Researcher: The target is a response regulator receiver protein from Pseudoxanthomonas.

Target sequence: MSAPAKVLLVEDQFELRDLLCDVLQDMGMEVRTADDGNAALRILEEWPCDVLFSDIHMPGGVDGLALAATLLERHPEARVILASGHPRYQLAPLPAGTRFLQKPFRLGQFTDLIREALPA

Starting nanobody sequence: EVQLVESGGGLVKPGGSLRLSCAASGRTFRIYSMAWFRQAPGKEREFVSAISRTGILIYADSVKGRFTISRDNAKNSLYLQMNSLRAEDTAVYYCAAILIILPDGEIQIKKYWGQGTLVTVSS

In silico complex, binder last:
């Protein structure tokens, strides 16, 4: 019950990944990171998360939409936030219940979405 | 504004070692996260390794266990020790200094690049 929420952070730009990881840890989260969708899938096989934050567009054949679908199939209670440099209307439909964050974004937008994804 | 100069590149046989250096000038080195990127002919620039301001180490999967990143804030220098080199490590290696700023709370990442040093791994 009181265990820290588990967040998987998937971001190919290491600078942003490092910043957001530090922020999530300061918020009391247990964080694992991946730099592409294949690495993220390997993590999810052994470490299911409460919240997935992922880029939509990643090299290597597994994009954020596929990653979200894989997680939600096994863990429909999980929450997903997807990020892109493209506006929402240019993207394929997102899975039901996912949240969207357009890059560039404010740090406050990120932390608000994470807090909204956590159980009360 | 920071200026970066790489050195230590060269020709080496597979299985060999090289140590790259990056000298920084113009601004205090310790405020930057530092990184190495590489670009092979005909390919996009790819991440190799990084070391944060606080000493957190990050490696691309392809170089883990073979490459070691380090920094010396007193000498304003970044290093990359490359061991067990392979032909696929052949590339121009770039030093990068990275600063995150938050104008009005918006995350912005500033990157400053060196001109690169060539590493060739060939029999």
């Amino acid at each position: 019950m009181s265990a820290p929420a588990k967040v998987l952070l998937v971001e190919d730009q290491f600078e942003l990944r490092d910043l957001l990881c530090d922020v999530l840890q300061d918020m009391g989260m247990e964080v694992r990171t991946a730099d592409d969708g294949n690495a993220a899938l390997r993590i999810l096989e052994e470490w299911p998360c409460d919240v997935l934050f992922s880029d939509i567009h990643m090299p290597g054949g597994v994009d954020g939409l596929a990653l979200a679908a894989t997680l939600l199939e096994r863990h429909p209670e999980a929450r997903v936030i997807l990020a892109s440099g493209h506006p929402r209307y240019q993207l394929a439909p997102l899975p039901a219940g996912t949240r969207f964050l357009q890059k560039p974004f404010r740090l406050g937008q990120f932390t608000d979405l994470i807090r909204e994804a956590l159980p009360a | 504004e920071v200026q970066l100069v790489e050195s230590g590149g060269g020709l080496v046989k597979p299985g060999g070692s090289l140590r790259l250096s990056c000298a920084a000038s113009g601004r205090t080195f310790r405020i930057y996260s530092m990184a190495w990127f590489r670009q092979a002919p005909g390919k996009e620039r790819e991440f190799v390794s990084a070391i944060s301001r606080t000493g957190i180490l990050i490696y691309a999967d392809s170089v883990k266990g073979r490459f070691t990143i380090s920094r010396d804030n007193a000498k304003n220098s970044l290093y990359l020790q490359m061991n067990s080199l392979r032909a696929e490590d052949t590339a121009v290696y770039y030093c990068a200094a990275i600063l995150i700023i938050l104008p009005d709370g918006e995350i912005q990442i500033k990157k400053y690049w060196g001109q690169g040093t060539l590493v060739t791994v060939s029999s």

Modeller: All structures and outcomes here are computed predictions, with no measurements behind them.

Researcher: Numbering each chain sequentially, with no antibody scheme, what does I107V in the binder's CDR3 do?

Modeller: It ranks lower than the starting design, which stays the baseline. Binder I107 lies against target L16, L19, F105 and L107, and makes a backbone hydrogen bond with F105. Valine is one carbon smaller and may fill this hydrophobic patch less well, but the mutant has no reliable pose to show it.

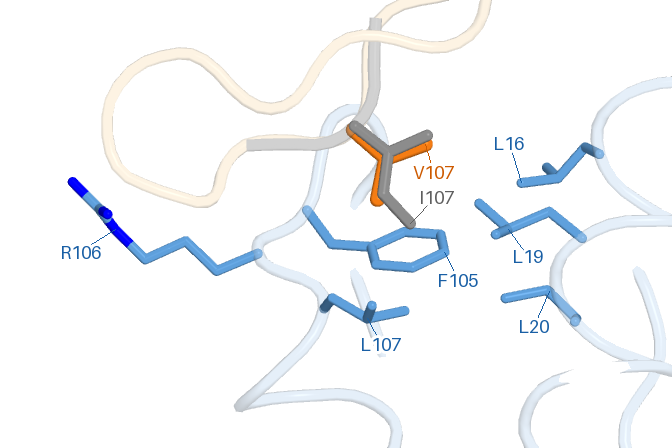
Binder change I107V, with the old side chain gray, the new one orange, and target L16, L19, L20, F105, R106 and L107 blue. These views use one predicted model apiece and draw its polar contacts as dashes; only those that persist from model to model count as bonds in the text.

Researcher: What about A35M, in CDR1?

Modeller: That mutant is predicted to bind worse. The binder's small A35 touches target F14, and a long methionine may crowd the space the ring needs. This is an inference, since the mutant cannot be placed with confidence.

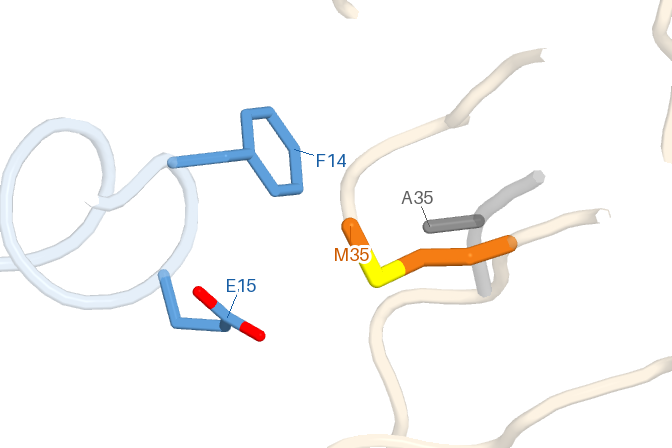
Binder change A35M beside target F14 and E15.

Researcher: How does L102Y in CDR3 fare?

Modeller: It is a poorer predicted binder. Binder L102 only grazes target L107. A rigid ring with a polar hydroxyl may fit badly beside that leucine, though the tyrosine's position is uncertain.

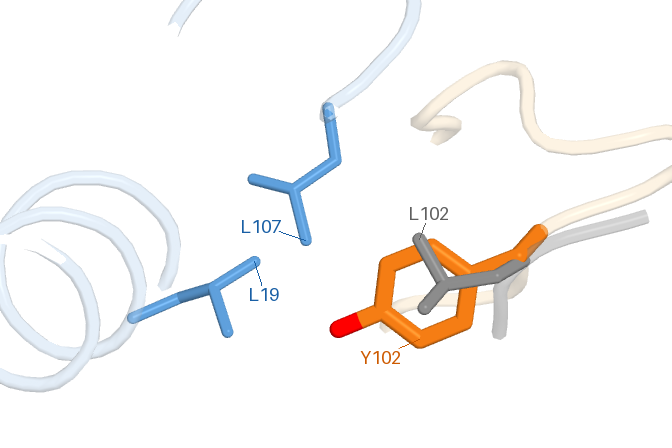
Binder change L102Y with target L19 and L107.

Researcher: And L102V, at the same position?

Modeller: It also ranks lower, with no dependable pose. Leucine only just reaches target L107, so the shorter valine may lose touch altogether. Together with the tyrosine result, this suggests that both reach and shape matter here.

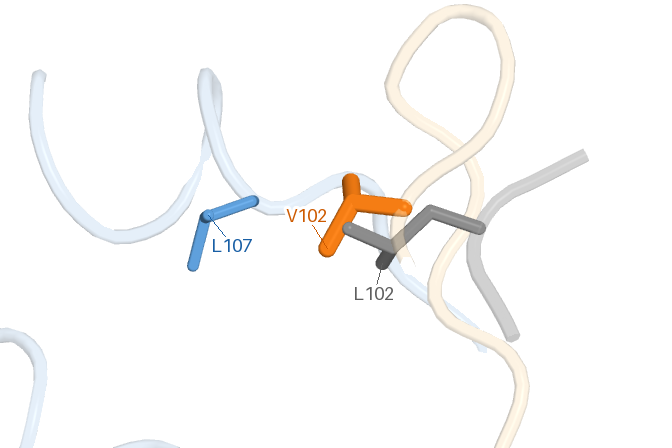
Binder change L102V near target L107.

Researcher: What happens with E106I/I109N, both in CDR3?

Modeller: The pair is predicted to bind worse. In the baseline, binder E106 rests on target P104, and binder I109 meets target Q13, E15 and L16. The first change removes a charge, and the second puts a polar amide in place of a hydrophobic side chain. The new contacts are uncertain, and the two effects cannot be separated.

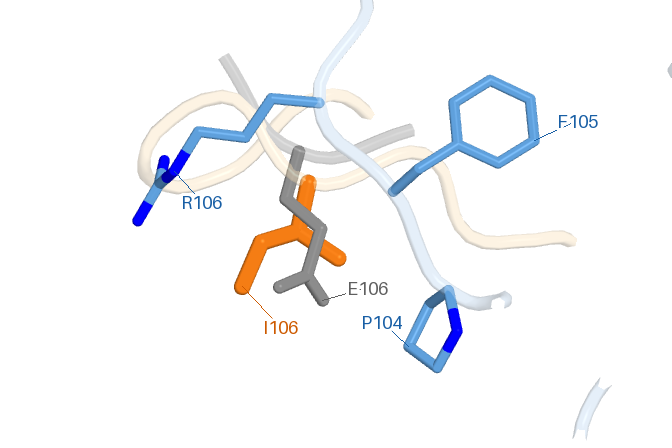
Binder change E106I with target P104, F105 and R106.

Researcher: What about A35F/I107W, in CDR1 and CDR3?

Modeller: This mutant ranks lower. Binder A35 adjoins target F14, while binder I107 occupies the patch around target L16, L19 and F105. A large aromatic ring could overfill either site, but there is no trustworthy pose, and neither change is isolated.

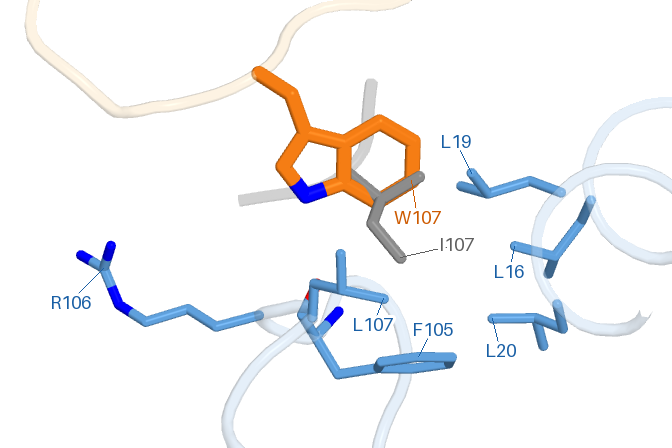
Binder change I107W, laid onto the earlier design's pose, with target L16, L19, L20, F105, R106 and L107.

Researcher: How does I98M in CDR3 compare?

Modeller: Predicted binding is worse. Binder I98 sits against F14 and E15 on a target helix. Methionine is also hydrophobic, but it is unbranched and more flexible, so it may support the ring less snugly. Where it settles is unclear.

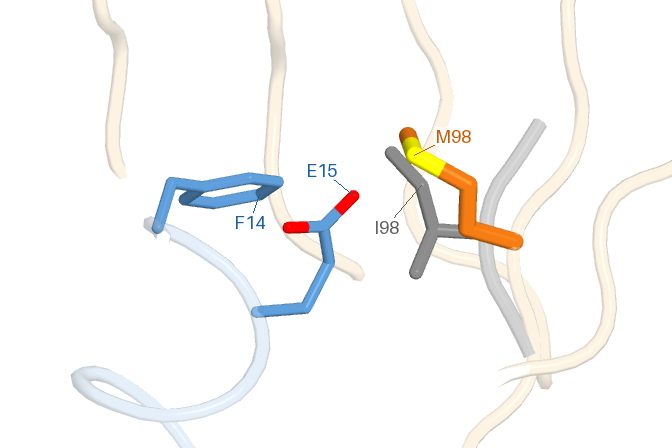
Binder change I98M beside target F14 and E15.

Researcher: And I109Y, further along that loop?

Modeller: It is a poorer predicted binder, so the baseline is still the starting design. Binder I109 tucks against target Q13, E15 and L16. Tyrosine may be too bulky for that spot, although the mutant's pose is too uncertain to confirm a clash.

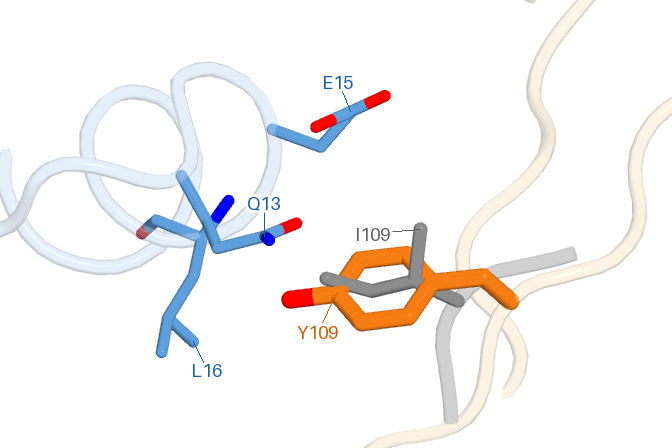
Binder change I109Y with target Q13, E15 and L16.

Researcher: What does T54R/L102M do, in CDR2 and CDR3?

Modeller: It ranks higher and becomes the baseline. Binder T54 has no consistent contact, whereas R54 forms a salt bridge with D22 on the target helix. Binder M102 packs against target L19 and L107, where leucine only brushes the latter. Arginine brings an opposite charge to an acidic surface, and methionine's slender chain plausibly reaches into the hydrophobic patch in a way valine and tyrosine cannot. Either change, or both, could account for the gain.

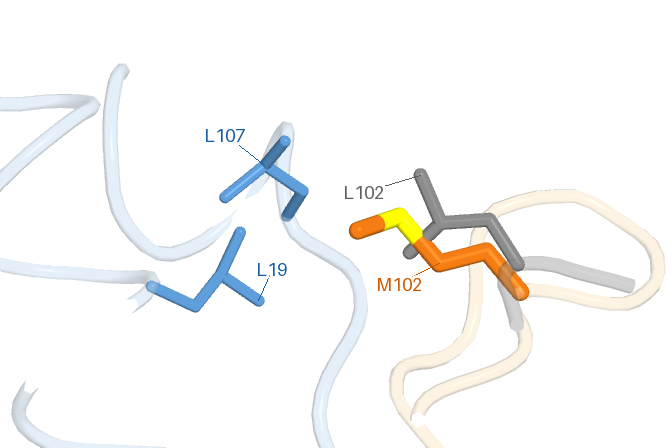
Binder change L102M with target L19 and L107.

Researcher: With those carried forward, what about I56R in CDR2?

Modeller: It is predicted to bind better and joins the baseline. Binder I56 scarcely reaches target D18, but R56 forms salt bridges with target D18 and D22 and a hydrogen bond to Q25. A long, positively charged side chain seems well matched to acidic residues one helical turn apart. Elsewhere, binder I109 regains its packing against target L16.

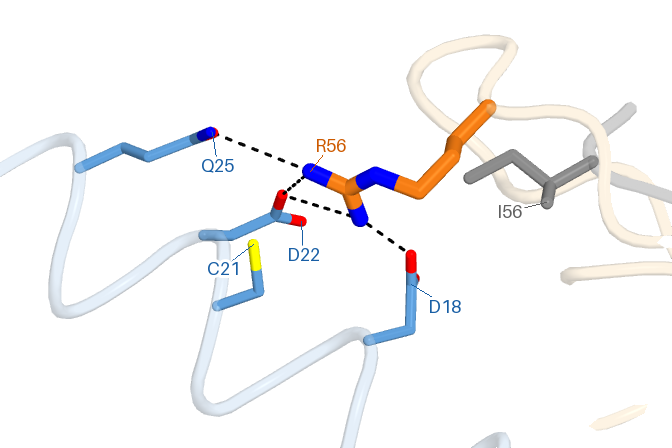
Binder change I56R with target D18, C21, D22 and Q25.

Researcher: How does G105E in CDR3 fare?

Modeller: It ranks lower. Binder G105 makes a backbone hydrogen bond with target L107, and glutamate keeps that bond while adding packing against target R106. The contacts therefore don't explain the drop. One possibility is that the loop prefers a backbone shape that comes most easily to glycine.

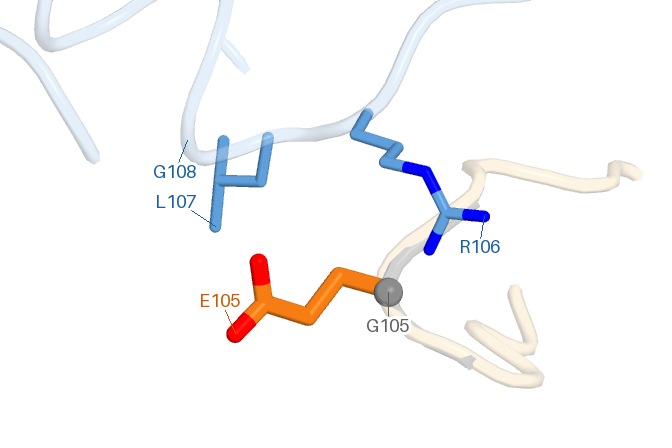
Binder change G105E with target R106, L107 and G108.

Researcher: What about S33Q, in CDR1?

Modeller: It ranks about the same, so the baseline keeps serine. Binder S33 makes only glancing contact with target D18. Glutamine lies against target E15 and D18, hydrogen bonding to D18 and to the backbone of E15, and binder R56 gains a bond to the backbone of D18. These polar contacts may only just repay the cost of displacing water and ordering a longer side chain.

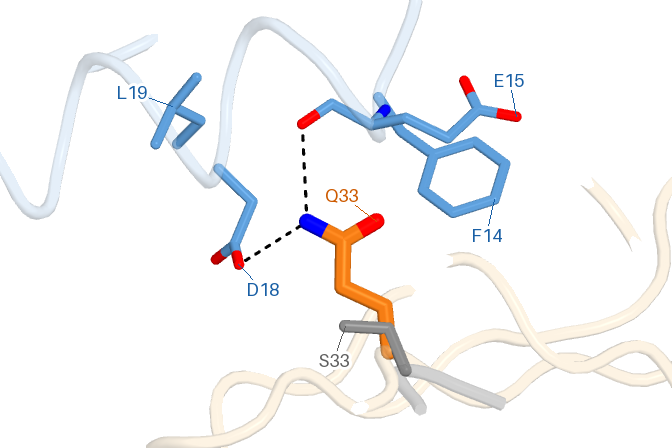
Binder change S33Q with target F14, E15, D18 and L19.

Researcher: And I98T/G105A, both in CDR3?

Modeller: That mutant is predicted to bind far worse, and it has no reliable pose. Threonine offers less hydrophobic surface where binder I98 meets target F14 and E15. Alanine may restrict the backbone where binder G105 bonds to target L107. Both ideas fit the earlier single changes at these positions, but the loss cannot be assigned to either.

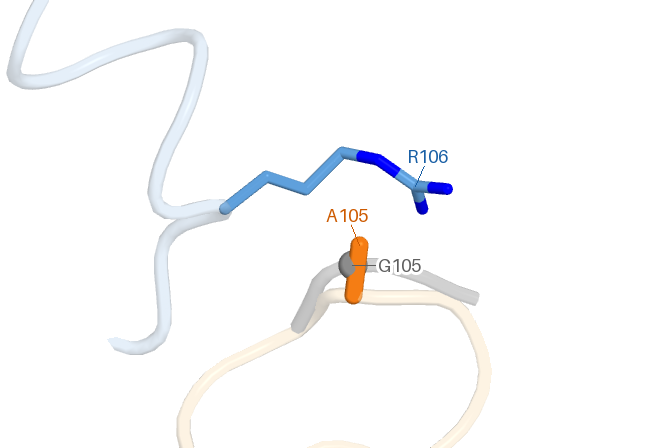
Binder change G105A near target R106.

Researcher: What happens with S33R/G105L, in CDR1 and CDR3?

Modeller: It ranks far lower. Binder S33 lies near target D18, which might attract an arginine but may not leave room for one. Leucine replaces the binder glycine that bonds to target L107, possibly straining the loop. Every mutant lacking that glycine has ranked lower, yet with a second change and an uncertain pose, the cause here stays open.

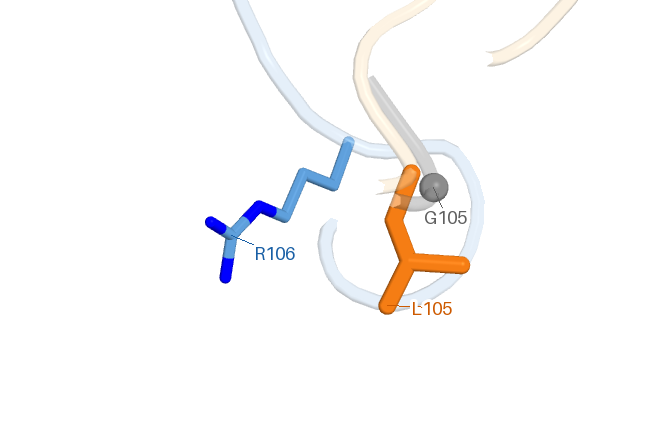
Binder change G105L near target R106.

Researcher: How about R56N/E106D, in CDR2 and CDR3?

Modeller: It is a far poorer predicted binder. Short, neutral asparagine cannot reproduce the salt bridges from binder R56 to target D18 and D22. Aspartate keeps the charge of binder E106 but has less chain to lay against target P104. Either could matter, and the mutant cannot be placed well enough to say more.

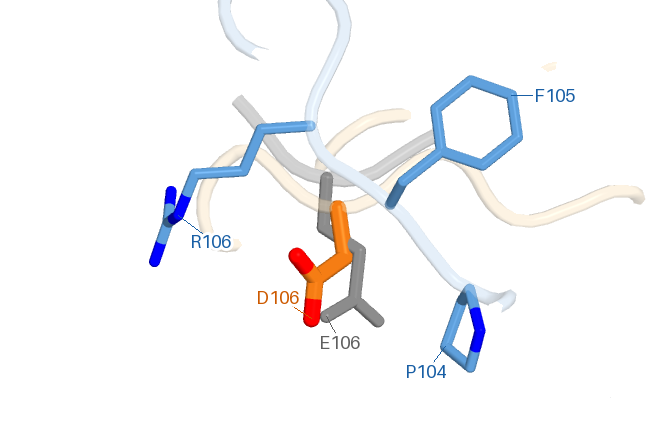
Binder change E106D with target P104, F105 and R106.

Researcher: What does K111R do, near the end of CDR3?

Modeller: Predicted binding is essentially unchanged, and lysine stays. Binder K111 both packs against target E15 and forms a salt bridge with it. Arginine keeps the bridge without the packing, and binder I58 loses its contact with target F14. The shared positive charge may be what counts at this position.

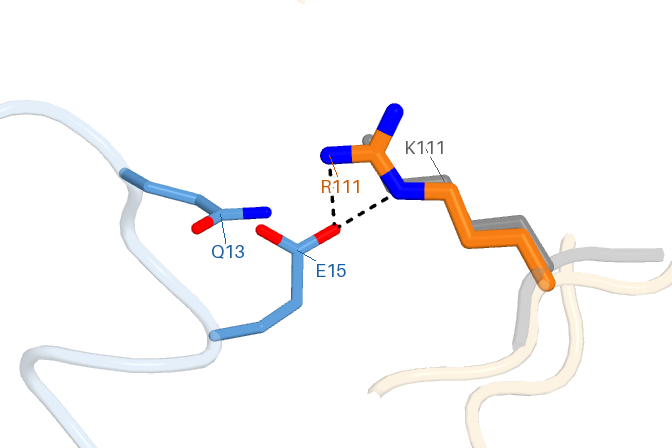
Binder change K111R with target Q13 and E15.

Researcher: How does I107V fare on the present baseline?

Modeller: It ranks lower here too. Binder V107 retains the backbone hydrogen bond with target F105 and still touches target L19 and L107, but it loses isoleucine's packing against L16 and F105. Binder R54 also loses a salt bridge that it makes with target D26 in the baseline. This supports the idea that isoleucine's extra carbon helps fill the hydrophobic patch.

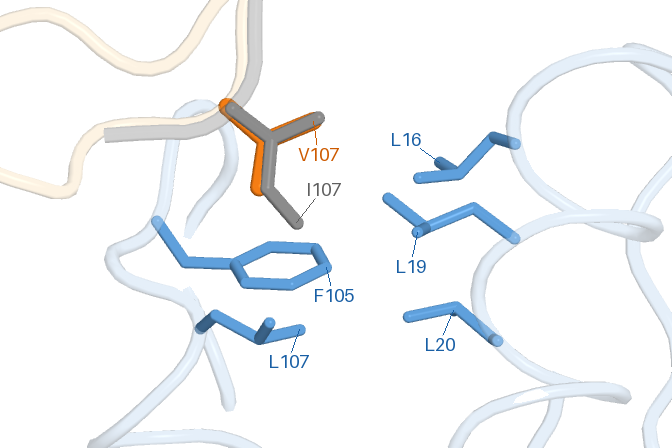
Binder change I107V with target L16, L19, L20, F105 and L107.

Researcher: And E106W, next to it in CDR3?

Modeller: It is a better predicted binder and becomes the baseline. Binder E106 rests only on target P104, whereas W106 spreads across target P104, F105 and R106. The broad indole ring probably covers this loop better than glutamate, and aromatic faces often pack well against proline and arginine.

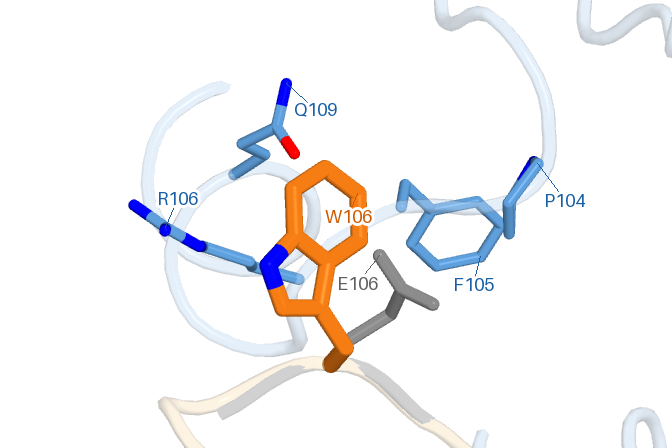
Binder change E106W with target P104, F105, R106 and Q109.

Researcher: Which design ranks highest overall?

Modeller: The one carrying T54R/I56R/L102M/E106W. It ranks far higher than the start, with moderate confidence in its predicted interface.

Its sequence is: EVQLVESGGGLVKPGGSLRLSCAASGRTFRIYSMAWFRQAPGKEREFVSAISRRGRLIYADSVKGRFTISRDNAKNSLYLQMNSLRAEDTAVYYCAAILIIMPDGWIQIKKYWGQGTLVTVSS

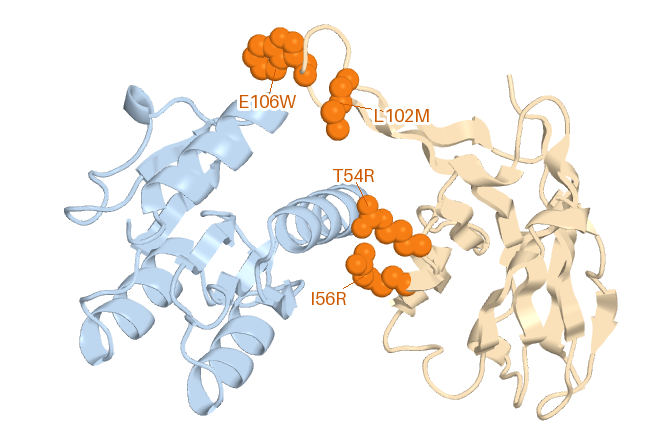
The whole final complex, with the target pale blue, the binder pale orange, and the side chains that differ from the start as orange spheres.

Researcher: What does this target want from a binder?

Modeller: The predictions favor positive charge along its acidic helix. Binder R53, R54 and R56 together engage target D18, D22 and D26, with the clearest evidence for R56. At binder position 111, lysine and arginine serve about equally well opposite target E15.

They also favor closely fitted hydrophobic side chains. Binder F37, F47, A50, I58 and I98 surround target F14. Binder I100, M102, I107 and I109 cover the patch formed by target L16, L19, F105 and L107, though the benefit of M102 is not separated from that of R54. Along target residues 104 to 107, the preferred arrangement is backbone hydrogen bonding from binder D104, G105 and I107, with a broad tryptophan at binder position 106.

On the binder, the predictions argue against replacing G105, shortening I107, enlarging A35, or putting methionine at 98, tyrosine at 109, or valine or tyrosine at 102. Extra hydrogen bonds from glutamine at 33 bring no clear gain, so added contacts alone are not enough to improve predicted binding.